# Changing a nanobody against FlgA

The target, flagella basal body P-ring formation protein FlgA from Betaproteobacteria: MKNILQWTLFGALWCSMSAWAVPQQSHVEIRTLITAFVHEQTLNLPGQVTITVNEIDRRVSLPACPALEAFLPPGGQLLGNSTVGVRCIANMKQWTLFVPVHIKVSANLLIANSPLQQGHVLRAEDIGTQKSELAQTGVLTDPLQAIGKVLKYSVGARQVLKQDMLRAPYAVKQGQTVQIQIEKQGFKIHADGQALSNAAEGQTVQVKTSSGQVVSGVVQPDGAVSIRP

The starting nanobody: QLQLQESGPGLVKPSETLSLTCTVSGGSVSDGLYFWGWIRQPPGKGLEWIGHIINSGFTNYNPSLENRVTISVDTSKNQFSLKLSSVTAADTAVYYCARGPLVIWDGDFNDYRGQGTLVTVSS

The predicted pose of the binder on its target:
Amino acid sequence: MKNILQWTLFGALWCSMSAWAVPQQSHVEIRTLITAFVHEQTLNLPGQVTITVNEIDRRVSLPACPALEAFLPPGGQLLGNSTVGVRCIANMKQWTLFVPVHIKVSANLLIANSPLQQGHVLRAEDIGTQKSELAQTGVLTDPLQAIGKVLKYSVGARQVLKQDMLRAPYAVKQGQTVQIQIEKQGFKIHADGQALSNAAEGQTVQVKTSSGQVVSGVVQPDGAVSIRP
Amino acid sequence: QLQLQESGPGLVKPSETLSLTCTVSGGSVSDGLYFWGWIRQPPGKGLEWIGHIINSGFTNYNPSLENRVTISVDTSKNQFSLKLSSVTAADTAVYYCARGPLVIWDGDFNDYRGQGTLVTVSS
Repeated sequence: MKNILQWTLFGALWCSMSAWAVPQQSHVEIRTLITAFVHEQTLNLPGQVTITVNEIDRRVSLPACPALEAFLPPGGQLLGNSTVGVRCIANMKQWTLFVPVHIKVSANLLIANSPLQQGHVLRAEDIGTQKSELAQTGVLTDPLQAIGKVLKYSVGARQVLKQDMLRAPYAVKQGQTVQIQIEKQGFKIHADGQALSNAAEGQTVQVKTSSGQVVSGVVQPDGAVSIRP
Repeated sequence: QLQLQESGPGLVKPSETLSLTCTVSGGSVSDGLYFWGWIRQPPGKGLEWIGHIINSGFTNYNPSLENRVTISVDTSKNQFSLKLSSVTAADTAVYYCARGPLVIWDGDFNDYRGQGTLVTVSS
């Protein structure tokens, strides 16, 4: 039995190895990584991002990792309550930690400076800003999104302006000569016609051709009318 | 030994609120190393995650259900609960409460779930 002496030496080595602690992954470094990750993921959002990263339970003791990766779990969302994963991808015993985060975006939202009636064409002096949390869909943050647009209904003073409150001004007017555009088999066909009604960009309008035919198409940004297949 | 037991009505009328409770024994809902959650399995379909909560009260919900779901903890009873409002027949499923770890080693996800309880939404 050659190995009895090695068992006793192995026991002594076990005692020596227990004196050396494996370097532990800093919780501050993890939370800093998460903050940087979320900030990068939110670069395209309008406004100021506030990130609250949950405290990590002190019982979480992970070996230090030279190669960390932050990620959103499948089905994750950026705004409000979310979870960010951090994983060790180094060639060692790998770990993944899920950390709750709260992400708030504060933006300057467009508001009406005063009461404005239905049909009013918005001017720069009608539009103010109010710093608020981005929680609603369809809010406006750039005055160019609102200037020149027409109110679909009356709004009160300091009311937040939304996309669904506005319509585009008319791009074509009744009686106007417009270009009719048809794309067929790789060819673009153009004809002139007369609009039979007012219409804004993206709306359907009837156009009377020079032959007297009435066709329906969608108003383009440049005032042309595109015929759908 | 950890045990999770679902309880609540097995039959809920449409438009009402489904309410379930999970009683935890052999562990604590206050344990910050875990999240506590609800999953469901509609008849003939796969498992669907509903949401979870951790000790700090931080909640995370499936976006498709977010407007109708509330998950809460009662630390004095060592319980956590699910409320799902405005139910329809599509909410008929087997509901499971579950515990998941916040730390995963070598990709080994070790969750623990209850036996499940069938909830039927019917007039």

The site combined target strands (N81–T83, W95–F98, P100–V101) with nearby loops, including D57–L62. The binder's CDR3 paired with the backbone of target Q94, T96 and F98, CDR2 lay against target T83 and P100, and CDR1 met target D57 and R59.

Numbering runs sequentially along each chain, not by an antibody scheme. All structures and outcomes were computed rather than measured. Each design was built from and compared with the reference, the best design so far.

## Design 1: P101M+I104L

In CDR3, P101 grazed target F98, while I104 packed against it and paired with the target T96 backbone. Predicted binding showed a loss relative to the reference. No reliable pose emerged, but proline and β-branched isoleucine both restrict the backbone, so replacing them may have loosened the loop.

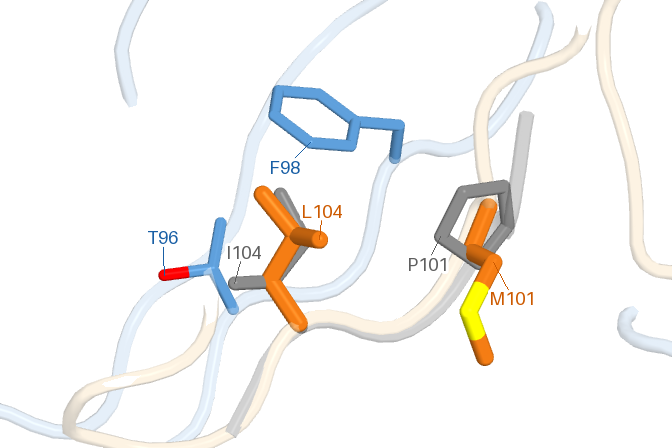
I104L and P101M near target T96 and F98, with old side chains gray, new ones orange and target residues blue. Each close-up shows one of several predicted models, with close polar atoms joined by dashes; only those that persist from model to model count as bonds in the text.

## Design 2: G32S+F58N+W105Y

G32 in CDR1 brushed target D57 and R59, F58 in CDR2 covered target N81 and P100–H102, and W105 in CDR3 lay against target L62, P63, K93 and W95. The variant was about level in predicted affinity, so the reference stayed.

S32 hydrogen-bonded to target D57, N58 to the backbone of target S82 and V101, and Y105 to that of target S61. These bonds may have offset the reduced packing of N58 and Y105.

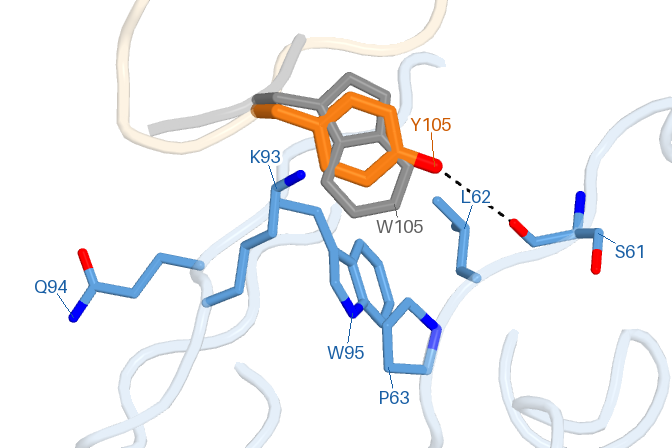
W105Y among target S61–P63 and K93–W95.

## Design 3: F58Y+N60M+D106T

F58 packed around target P100, N60 in CDR2 hydrogen-bonded to target T83, and D106 in CDR3 bonded to the target Q94 backbone. The bottom line was much poorer predicted binding. The variant could not be placed confidently, though methionine would be a poor substitute for asparagine as a hydrogen-bond partner.

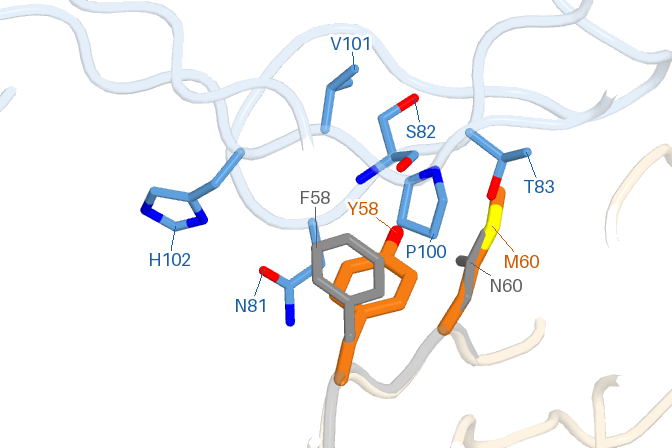
F58Y and N60M, overlaid on the reference pose, near target T83 and P100.

## Design 4: I54W+P101I

I54 in CDR2 rested on target P100, and P101 lightly touched target F98. Modelled binding fell below the reference, with no dependable pose. Tryptophan may have been too bulky, or CDR3 may have needed its proline.

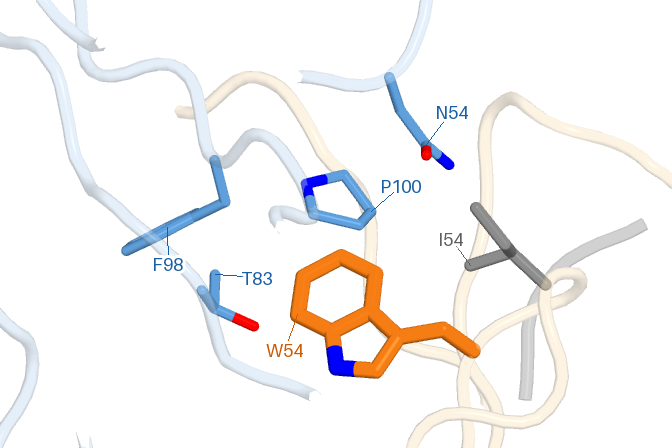
I54W near target T83, F98 and P100.

## Design 5: W105L+D106W

W105 lay against target L62, P63, K93 and W95, while D106 held the target Q94 backbone. This pair brought a large loss in predicted affinity. The new contacts were uncertain, but leucine offers less surface than an aromatic ring, and tryptophan may have disturbed the neighbouring backbone pairing.

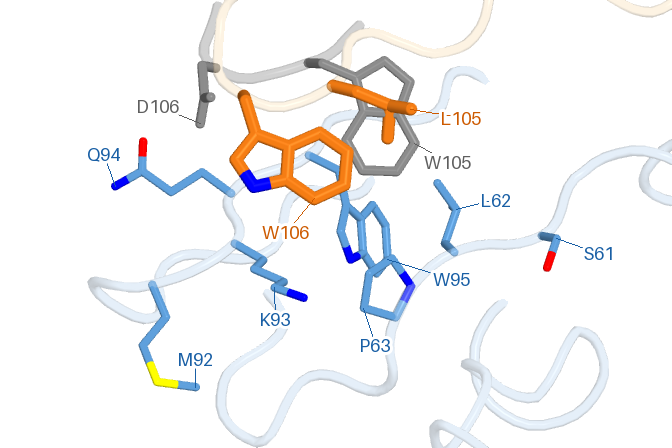
W105L and D106W near target L62 and K93–W95.

## Design 6: G57V+N110D

Neither G57 in CDR2 nor N110 in CDR3 touched the target consistently. The verdict was improved predicted binding, and both changes entered the reference.

The pose shifted, the V57 backbone hydrogen-bonded to target N81, and binder D31 came close to the like-charged target D57. D110 made no lasting contact. Valine may have steadied CDR2, although an indirect effect of D110 remained possible.

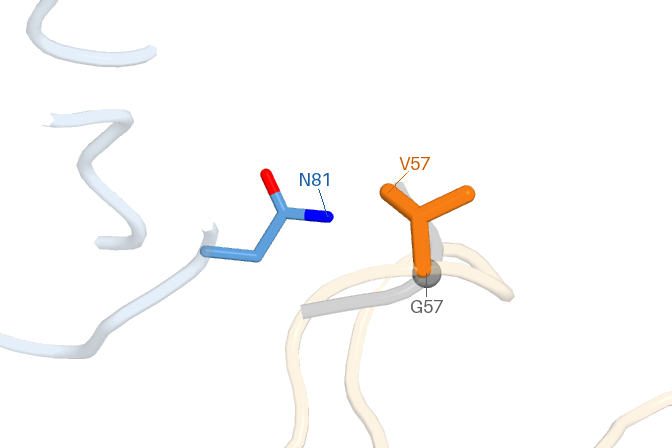
G57V beside target N81, with the old binder overlaid on the new pose.

## Design 7: L33G+L102K

L33 in CDR1 leaned on target D57 and R59, and L102 in CDR3 paired with the target F98 backbone. Computed binding dropped far below the reference, leaving no trustworthy pose. Glycine removed a packing side chain, and lysine may have put a charge against a nonpolar part of the target strand.

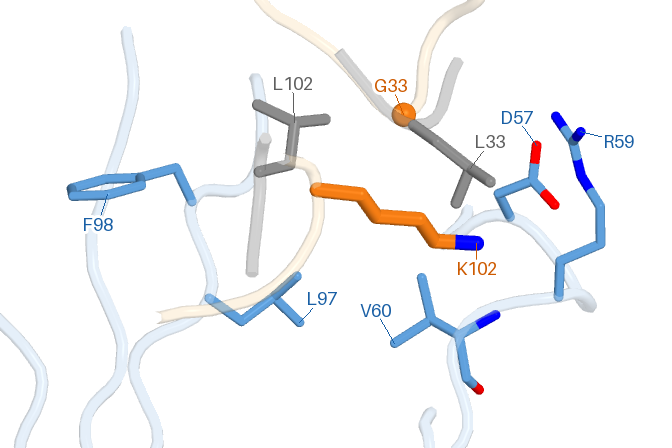
L102K and L33G, overlaid on the reference pose, near target D57, R59, L97 and F98.

## Design 8: N60K+I104T

N60 bonded to target T83, while I104 engaged target T96 and F98. The variant lost predicted affinity.

In a shifted pose, K60 only skimmed target G75–Q77, and binder F58 left target N81. T104 kept the backbone bond to target T96 but lost the packing against F98, suggesting that strand pairing also benefited from a hydrophobic side chain.

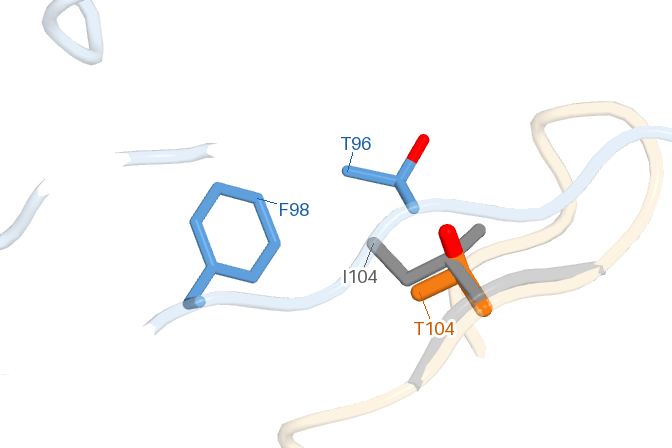
I104T beside target T96 and F98.

## Design 9: N60H+I104Y

These changes again replaced N60, bonded to target T83, and I104, resting on target F98. The upshot was much poorer predicted binding. No pose was reliable enough to explain it, though either ring may have crowded the interface.

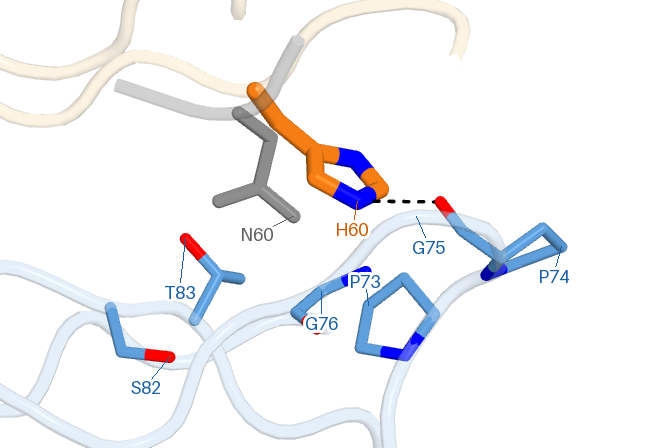
N60H near target P73–G76, S82 and T83.

## Design 10: D31Q+F58S

D31 in CDR1 formed a salt bridge with target R59, and F58 covered target N81 and P100. Against the reference, modelled binding suffered a large loss. The pose was unresolved, but removing both a complementary charge and an aromatic surface plausibly weakened separate anchors.

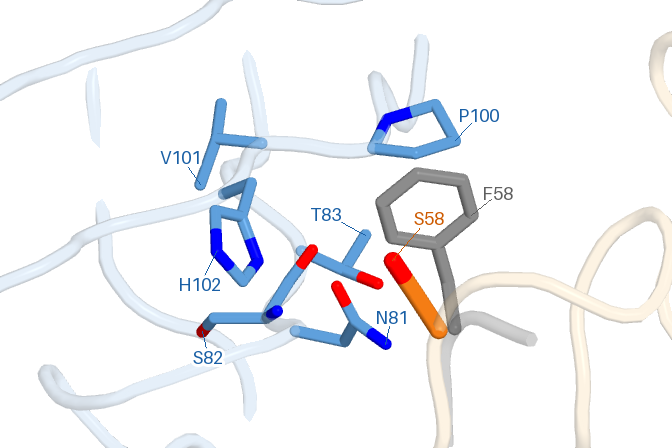
F58S, overlaid on the reference pose, near target N81 and P100.

## Design 11: L33D+N60T

L33 packed against target D57 and R59, and N60 reached target T83. Predicted affinity fell steeply, with no convincing pose. The new aspartate may have repelled target D57, and threonine may have been too short to replace asparagine.

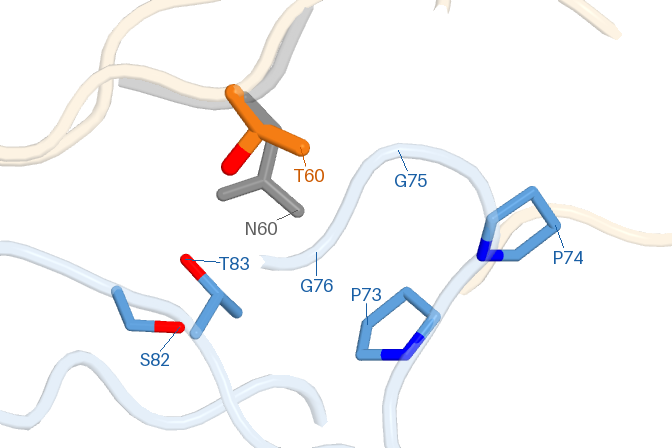
N60T, overlaid on the reference pose, near target G75 and T83.

## Design 12: N60Y+Y61N

N60 bonded to target T83, and its CDR2 neighbour Y61 just touched target G75. The result was poorer predicted binding.

Y60 traded the T83 bond for packing and hydrogen bonds along the target P73–G76 loop, while N61 still only grazed G75. These contacts did not readily explain the loss.

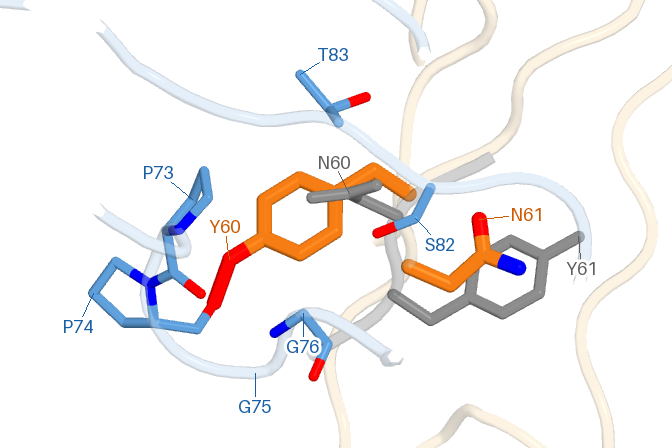
N60Y and Y61N near target P73–G76 and T83.

## Design 13: N60R+L102I+W105Y

N60 bonded to target T83, L102 paired with target F98, and W105 covered target L62, P63, K93 and W95. Predicted binding showed a gain over the reference, and all three changes were carried forward.

R60 lay against target P73 and G75 and bonded to the P74 backbone. I102 kept its pairing and added packing against target L97, while Y105 gave up only target P63. Binder V57 also packed against target N81, and binder Y61 gained a backbone bond to target G75. Strand-favoring isoleucine may have helped, but no change was tested alone.

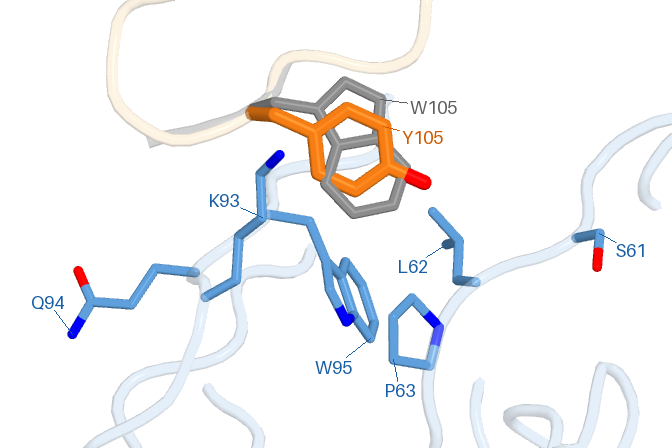
W105Y among target L62, P63, K93 and W95.

## Design 14: L33H+V57T+F58K

L33 touched target D57 and R59, V57 touched target N81, and F58 spanned target N81, S82, P100 and V101. The variant took a large loss in predicted affinity and had no clear pose. Each change made a hydrophobic contact residue more polar, which probably cost packing.

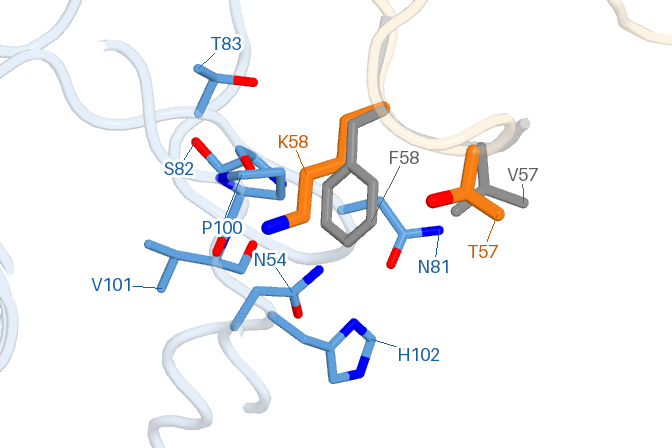
F58K and V57T, overlaid on the reference pose, near target N81, P100 and V101.

## Design 15: G32S+G100E

Neither G32 in CDR1 nor G100 in CDR3 had a persistent target contact. The bottom line was improved predicted binding, and this design became the reference.

S32 hydrogen-bonded to target D57, while E100 found no steady partner on the target. Binder R60 exchanged target P73 and P74 for S82 and T83, hydrogen-bonding to the latter, and binder V57 lost its packing against target N81. The serine bond may have contributed, but it had also appeared in design 2 without a net gain.

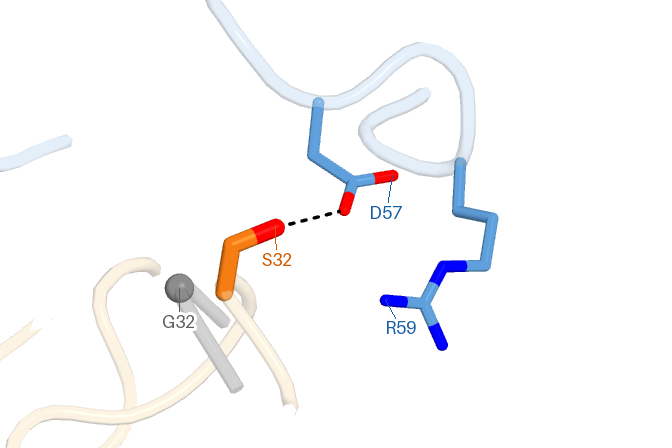
G32S beside target D57 and R59.

## Design 16: S32Y+I54E

S32 bonded to target D57, and I54 lightly touched target P100. Computed binding fell far short of the reference.

Y32 lost steady contact, and although E54 bonded to target T83, binder F58 came away from target P100 and V101. The added charge may have gained a polar contact at the expense of hydrophobic packing.

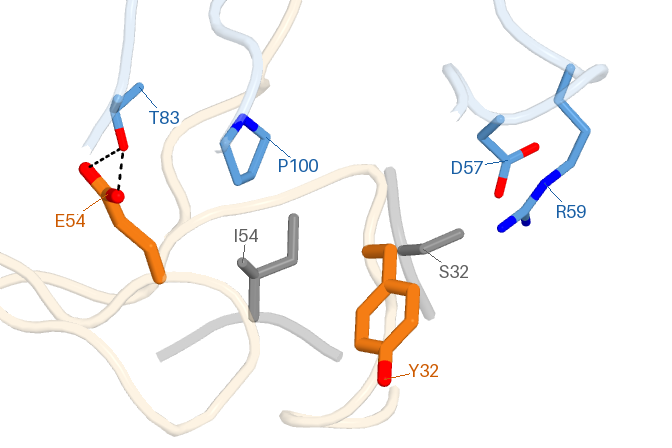
I54E and S32Y near target D57, R59, T83 and P100.

## G32S+G57V+N60R+G100E+L102I+W105Y+N110D

Design 15 was the best overall, with predicted binding far better than at the start and a moderately confident interface.

Its sequence: QLQLQESGPGLVKPSETLSLTCTVSGGSVSDSLYFWGWIRQPPGKGLEWIGHIINSVFTRYNPSLENRVTISVDTSKNQFSLKLSSVTAADTAVYYCAREPIVIYDGDFDDYRGQGTLVTVSS

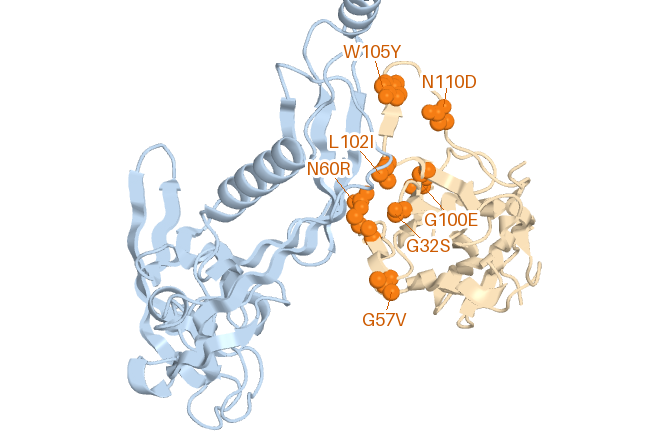
The final complex, with the target pale blue, the binder pale orange and changed side chains as orange spheres.

## What the predictions favored

The predictions favored a CDR3 that paired with the target backbone, through binder I102, I104 and D106 opposite target F98, T96 and Q94. Branched hydrophobic side chains suited binder positions 102–104, and an aromatic ring at 105 suited target L62, K93 and W95.

In CDR2, they favored F58 over target P100 and V101, and a hydrogen-bonding asparagine or arginine at 60 near target T83. In CDR1, they favored acidic D31 against target R59, small polar S32 against target D57, and hydrophobic L33 against both. Binder V57, E100 and D110 accompanied predicted gains without holding steady contacts in the final model.

The predictions disfavored designs that stripped hydrophobic surface from binder position 33, replaced P101 or I104, put bulk or charge at 54, or put serine or lysine at 58. Because changes always came in combination, each single-position preference remained an inference.